User: The target is bacterial SsrA-binding protein.

Target sequence: MSRDVATNKKARRDYHISDTYEAGIQLRGTEVKSIREGKVNISDAFVRIEQREAFLYGCDIQPWQAAGEYFQHRPKRARRLLLHKNEILKLAQATDEKGFTLPCLRMYFKGSRVKVEFGLGKGKSHSDQRQDMKKRVEMREAEREMARFNRK

Starting binder: MIEEMLKPFKERAKKEGIEVSDDEYYNALKEVIEFLILDADYIDDWSEEDLMEFAIEEAVKIVLELWEAQQ

Predicted structure:
């Protein structure tokens, strides 16, 4: 029996969802621990297909407090999804059309493993929302490159 | 066997000035492979090449994050 850790009511309100898909998600141990405590927000989360690979963007997993001086994950890092290749191909074709988006709908445990459910959605007023998502992705990539390039 | 899979990553990282212990490489790859095994239902149509590329890329991301956190 699966148990929802997070749901995205905003996405179901803002999109017409025609199909749903379940994927595994590549996570670090600290991320799983935060998710078990419900410290995750998927209200801005969406999936992108990039060169036959699936990624979850906009998923905020809070830092795990017990890590202390140890490695902390970046809360909103892009996360690789585990999804059938035939589904990746189908979704790549679908999202090439204007107006289709892949909002993340639920995050839950299935046994001990975290899963995400996302949908094939067409927004009711989607153009502004897609533009905001693109801006967030582009800004994070730019900020990451500046941080790596900046030395003291 | 696993150690042979790590050699190309270690060689490339050293050329880029990234120095991480063999244990950290091994642990990162083990972590990623465990995810692939436990979620095999989602990747049963992946080729061995796709699986290897996934494991390599995700393990390298882990190693880079650990190295950056220590700088």
């Amino acid at each position: 029996m699966s148990r929802d850790v997070a749901t995205n009511k905003k996405a179901r309100r803002d999109y017409h969802i025609s199909d749903t898909y379940e994927a595994g998600i590549q996570l670090r141990g600290t991320e799983v621990k935060s998710i078990r405590e419900g410290k995750v927000n998927i209200s801005d989360a969406f999936v992108r297909i990039e060169q036959r690979e699936a990624f979850l963007y906009g998923c905020d997993i809070q830092p795990w407090q017990a890590a202390g001086e140890y490695f902390q994950h970046r809360p909103k890092r892009a996360r690789r999804l585990l999804l059938h290749k035939n589904e990746i191909l189908k979704l790549a074709q679908a999202t090439d059309e204007k107006g289709f988006t892949l909002p993340c709908l639920r995050m839950y445990f299935k046994g001990s493993r975290v899963k995400v459910e996302f949908g094939l959605g067409k927004g009711k007023s989607h153009s502004d929302q897609r533009q905001d998502m693109k801006k967030r992705v582009e800004m994070r990539e730019a900020e990451r490159e500046m941080a790596r390039f900046n030395r003291k | 066997m696993i150690e042979e899979m790590l050699k190309p990553f270690k060689e490339r990282a050293k050329k880029e000035g990234i120095e991480v212990s063999d244990d950290e490489y091994y642990n990162a790859l083990k972590e990623v492979i465990e995810f692939l095994i436990l979620d095999a239902d989602y990747i049963d149509d992946w080729s061995e090449e796709d699986l290897m590329e996934f494991a390599i890329e995700e393990a390298v991301k882990i190693v880079l994050e650990l190295w950056e956190a220590q700088q």

Every structure and outcome discussed here is a computational prediction, not a laboratory measurement.

In the first trial, does the binder substitution E65I improve complementarity with the target?

Expert: No, predicted binding worsens sharply. In the parent, the best design so far, E65 on helix 3 forms a salt bridge with target R28 and rests against target F71. Isoleucine cannot pair with that arginine, which may be why the variant has no reliable bound arrangement.

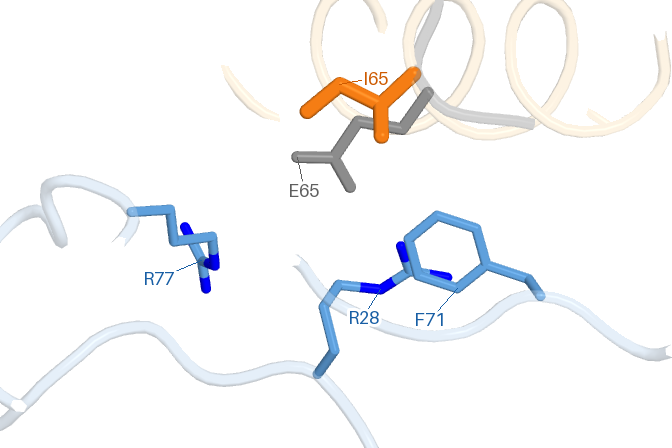
E65I overlaid on the parent's pose near target R28, F71 and R77, with the old side chain gray, the new one orange and target residues blue. The close-ups each come from a single predicted structure, whose polar contacts are dashed; a bond that most other predictions lack is treated as absent in the text.

User: Summarise the binding consequence of E31D with Y42F.

Expert: Greatly reduced binding is predicted, with no dependable placement. On binder helix 2, E31 pairs with target R28, while Y42 hydrogen-bonds to target E22 and nestles against A23, L82 and K115. Aspartate shortens the first side chain and phenylalanine strips the hydroxyl from the second, so either could contribute.

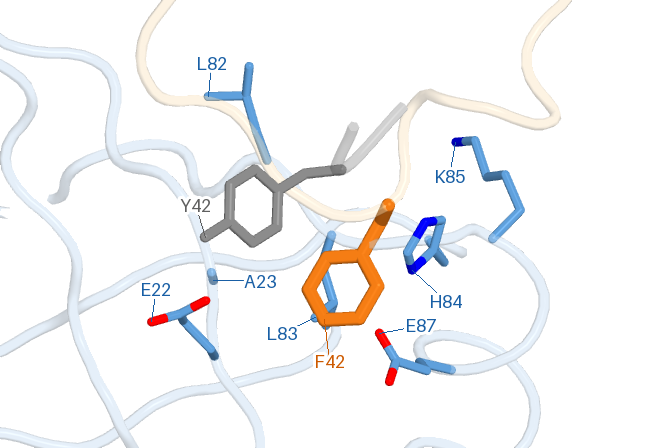
Y42F overlaid on the parent's pose, with target E22, A23, L82 and H84.

User: Would E31D alone be a gain or a loss?

Expert: A predicted loss, though a milder one. The salt bridge to target R28 disappears, and binder L66 also loses touch with target F71. The charge is unchanged, so the likely problem is reach: aspartate is one methylene shorter than glutamate.

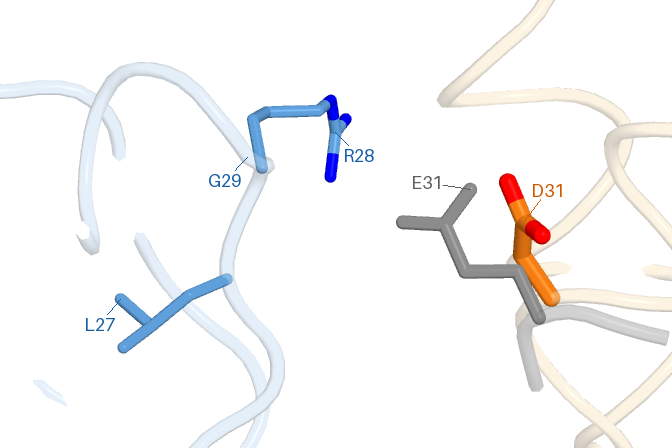
E31D beside target L27, R28 and G29.

User: How's binding affected by L38Y with D39A?

Expert: Very negatively, in the prediction. On the parent's helix 2, L38 leans on target R113, and D39 forms salt bridges with target R113 and K115. The variant cannot be placed with confidence. Alanine removes the charge and tyrosine may crowd the site, but their effects are not separated.

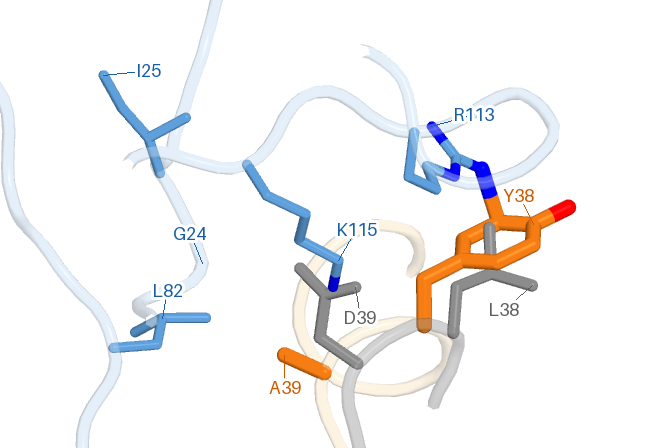
L38Y and D39A near target L82, R113 and K115.

User: Does Y42W with I62Q improve complementarity at the interface?

Expert: No, modelled binding becomes much worse, and no clear pose emerges. Tryptophan may fit poorly where binder Y42 sits between target E22 and L82. On helix 3, glutamine replaces the nonpolar I62 surface lying against target R28. Either substitution could be responsible.

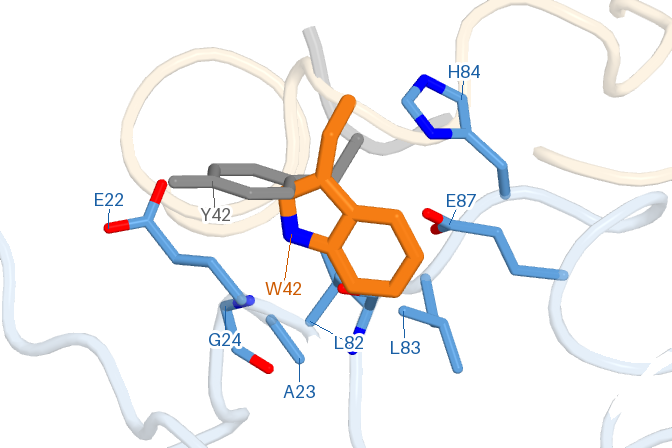
Y42W superimposed on the parent's pose, with target E22, A23, L82 and H84.

User: Summarise what Y42R with F54Y does to binding.

Expert: Predicted binding is essentially unaltered. Binder R42 keeps tyrosine's contacts with target A23 and L82 and its backbone bond to H84. It gains a salt bridge to target E87 but approaches the positive K115. On helix 3, Y54 preserves the packing against target Q26, R80 and L82 and adds a hydrogen bond to Q26. Gains and costs may cancel, and neither substitution is kept.

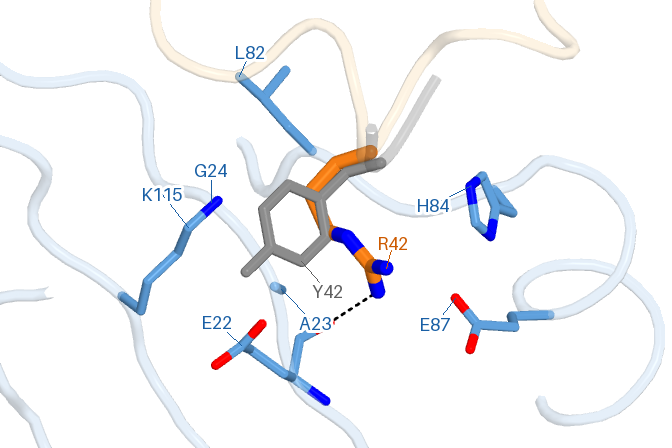
Y42R among target E22, L82, H84, E87 and K115.

User: Would D44L be a gain or a loss for binding?

Expert: A large computed loss. D44, in the loop between binder helices 2 and 3, hydrogen-bonds to target H84. Leucine's side chain cannot do this, and the variant's placement is uncertain. Aspartate also suits tight turns, so the loop's shape may suffer too.

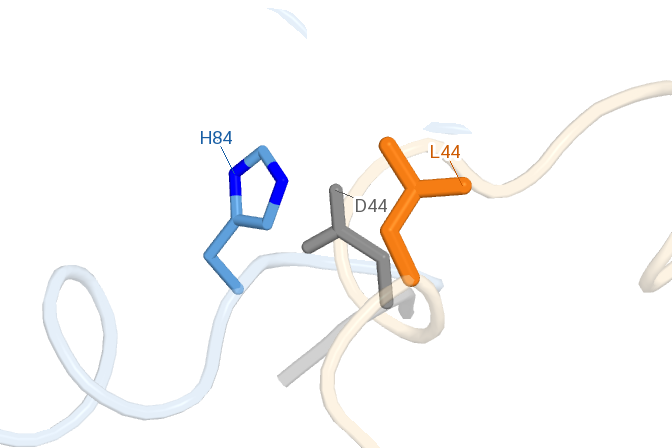
D44L overlaid on the parent's pose beside target H84.

User: How's binding affected by D41E with V60I?

Expert: Very positively, by prediction, and this variant becomes the parent. The contacts do not explain why. On helix 2, D41 has a backbone hydrogen bond to target H84, whereas E41 sits near the similarly charged target E22. Position 60 on helix 3 makes no lasting target contact with either side chain. Neither substitution can be credited alone.

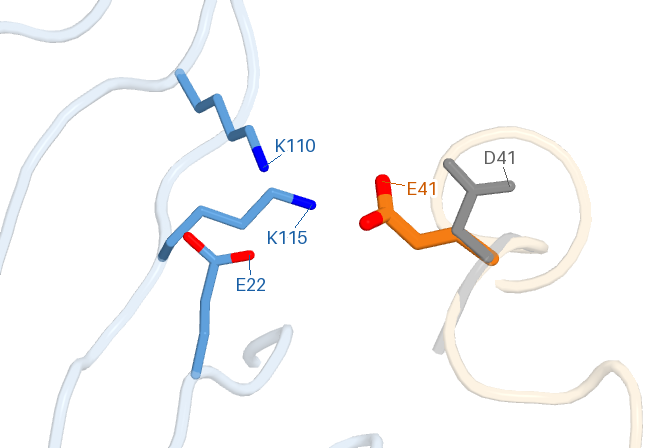
D41E with target E22, K110 and K115.

User: Does E57D improve complementarity with the target?

Expert: Yes, predicted binding improves, and E57D is carried forward. This helix 3 residue gives up its salt bridge to target R80 and stays near the negative target E53, so there is no obvious local benefit. Elsewhere, binder E41 gains salt bridges to target K110 and K115, suggesting that the binder settles a little differently.

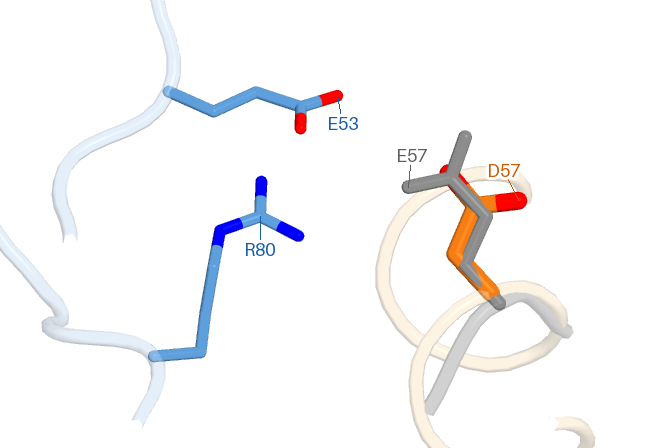
E57D near target E53 and R80.

User: Summarise the binding consequence of E31F with F35Y.

Expert: Much weaker binding is expected, with no trustworthy pose. On the parent's helix 2, E31 pairs with target R28, and F35 lies across target G24, I25, Q26 and L82. Phenylalanine at 31 cannot form the salt bridge, and tyrosine at 35 may bury a hydroxyl without a partner. Both are plausible costs.

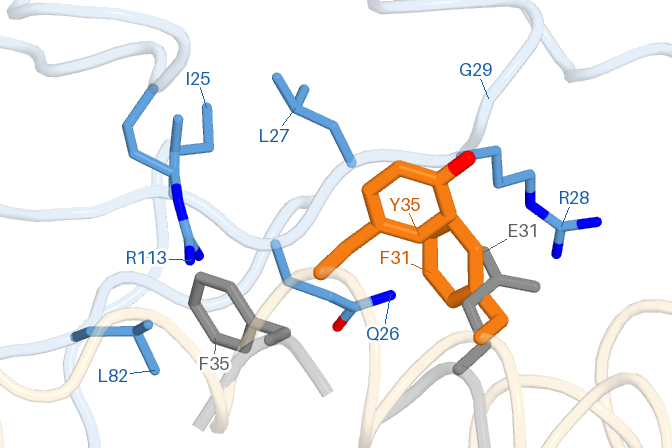
E31F and F35Y with target I25, Q26, R28 and L82.

User: Would E58K be a gain or a loss?

Expert: A heavy loss in the model. E58 on binder helix 3 lies along target R80 and forms a salt bridge with it. Lysine puts a positive charge opposite that arginine, and repulsion probably explains why no convincing complex is found.

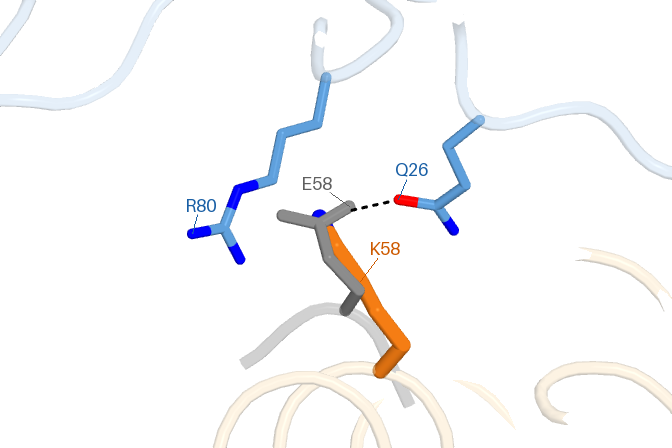
E58K beside target Q26 and R80.

User: How's binding affected by E41D with W46F?

Expert: Negatively, by a wide predicted margin, leaving the pose unresolved. Aspartate may fall short of target K110 and K115, which binder E41 reaches. In the binder's loop, W46 presses against target L82 and K85 and hydrogen-bonds to the L83 backbone. Phenylalanine is smaller and lacks the ring NH for that bond. The trial cannot apportion the loss.

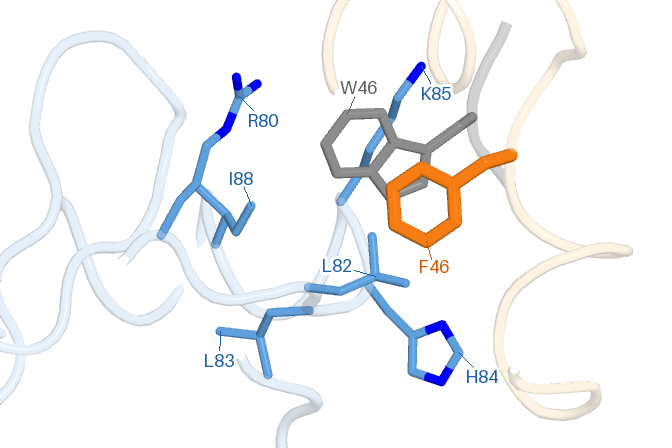
W46F among target L82, L83, K85 and I88.

User: Does L38N with E65K improve complementarity?

Expert: No, computed binding worsens greatly, without a reliable pose. Asparagine removes the nonpolar surface that binder L38 offers target R113. In this parent, E65 only grazes target R28, R74 and R77, but lysine would bring a positive charge close to those arginines. Either change could matter.

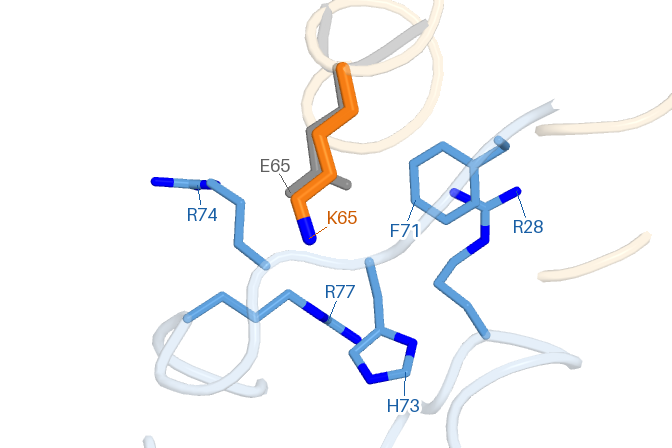
E65K overlaid on the parent's pose near target R28, F71, R74 and R77.

User: Summarise the effect of E65R by itself.

Expert: Strongly reduced binding is predicted, again with uncertain placement. Although binder E65 makes only glancing contact with the target's arginines, it probably benefits from their positive field, which would repel R65. The earlier loss with neutral isoleucine also suggests that the negative charge itself is valuable.

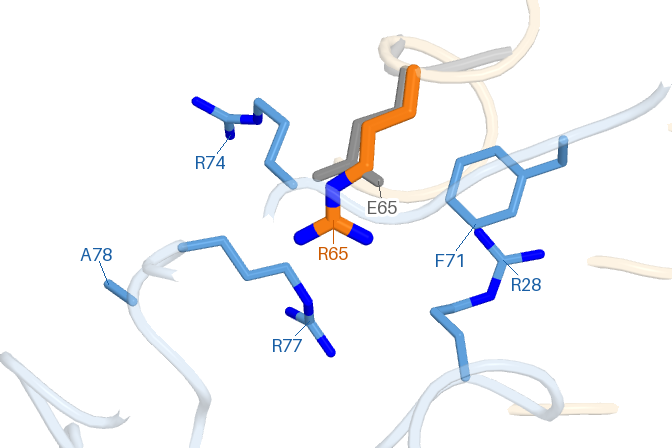
E65R superimposed on the parent's pose, with target R28, R74 and R77.

User: Would Y42E be a gain or a loss for binding?

Expert: A large predicted loss. Binder E42 retains contact with target L82 and the H84 backbone and pairs with K115. However, tyrosine's broad packing is gone, and a hydrogen bond to target E22 becomes an encounter between like charges. Binder D39 and E41 also lose their salt bridges to target R113 and K115, respectively. Since arginine is tolerated here alongside F54Y, the trouble may be a shorter, negative side chain more than the missing ring.

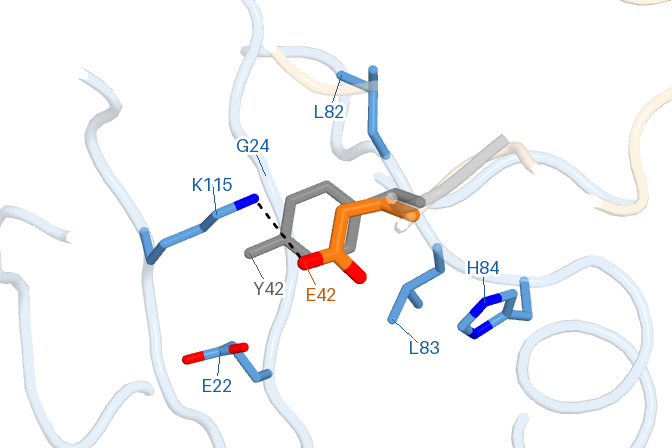
Y42E with the parent overlaid on the variant's pose, near target E22, L82, H84 and K115.

User: How's binding affected by D45M with W46Y?

Expert: Very negatively, according to the prediction, which finds no settled pose. Both binder loop residues grip the target's backbone, D45 at K85 and N86, and W46 at L83. Methionine lacks aspartate's accepting oxygens, and tyrosine holds its donor in a different place from tryptophan, so either could disrupt these hydrogen bonds.

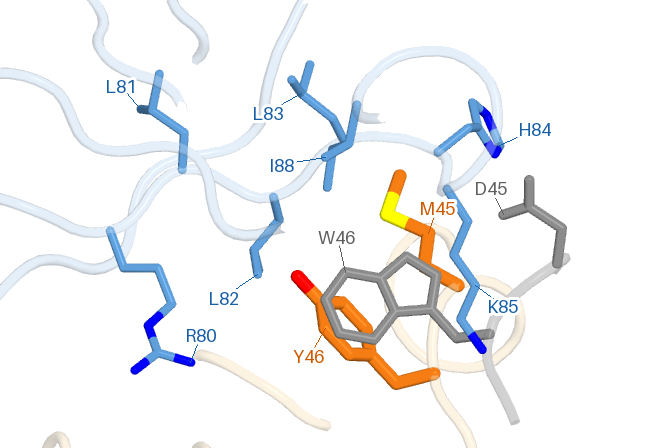
D45M and W46Y beside target L82, L83, H84 and K85.

User: Does D39N with A69T improve complementarity at the interface?

Expert: Yes, modelled binding improves, and both substitutions are kept. On helix 2, N39 trades aspartate's salt bridges to target R113 and K115 for a hydrogen bond to K115. Binder E41 now pairs with target R113 instead of K110, and the binder's L38 backbone bonds to R113 too. On helix 3, T69 brushes target Y70 and F71, where alanine has no steady contact. The gain could come from either site.

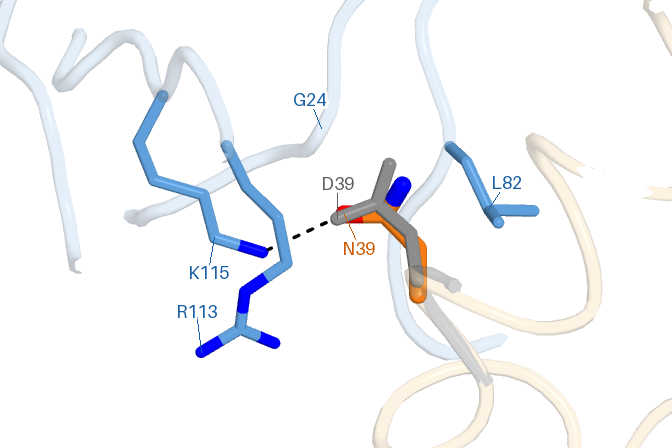
D39N with target G24, L82, R113 and K115.

User: Which design ranks best overall?

Expert: The one carrying D39N, D41E, E57D, V60I and A69T. Its predicted binding is far better than the starting binder's, and its interface is modelled with confidence.

Final sequence: MIEEMLKPFKERAKKEGIEVSDDEYYNALKEVIEFLILNAEYIDDWSEEDLMEFAIDEAIKIVLELWETQQ

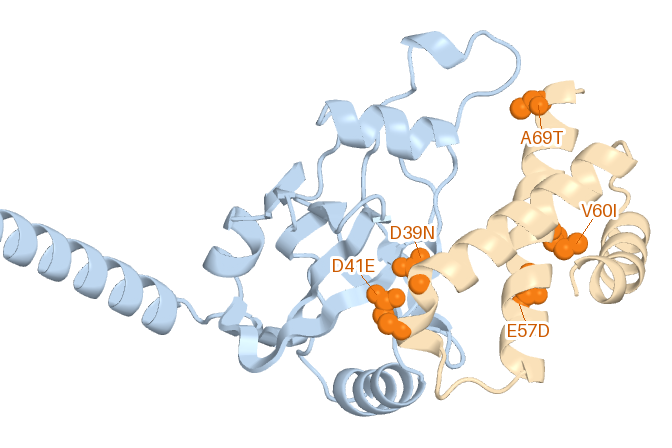
The whole final complex, with the target pale blue, the binder pale orange and side chains that differ from the start as orange spheres.

User: What does this target want from a binder?

Expert: The predictions favor a nonpolar centre around target L82, supplied by binder F35, L36, Y42, I43, W46 and F54. Beside it, they favor hydrogen bonds to the target's L83 to N86 stretch, with aspartate at binder position 45 and tryptophan at 46, though these are only varied in paired substitutions. Binder position 44 prefers aspartate to leucine. Position 42 appears to need a long side chain that packs well and donates a hydrogen bond, such as tyrosine, and does poorly with glutamate.

Around that centre, the target is largely positive, and the predictions favor glutamates facing it: binder E31 and E65 toward R28, E58 toward R80, and E41 toward R113 and K115. Not every salt bridge is needed, since the best design has a shorter aspartate at 57 and a neutral asparagine at 39. The individual contributions of binder N39, E41, I60 and T69 remain unresolved.

The clearest things to avoid in the binder, by these predictions, are a positive charge at 58 or 65, a nonpolar replacement at 44 or 65, a shortened acid at 31, and a negative charge at 42.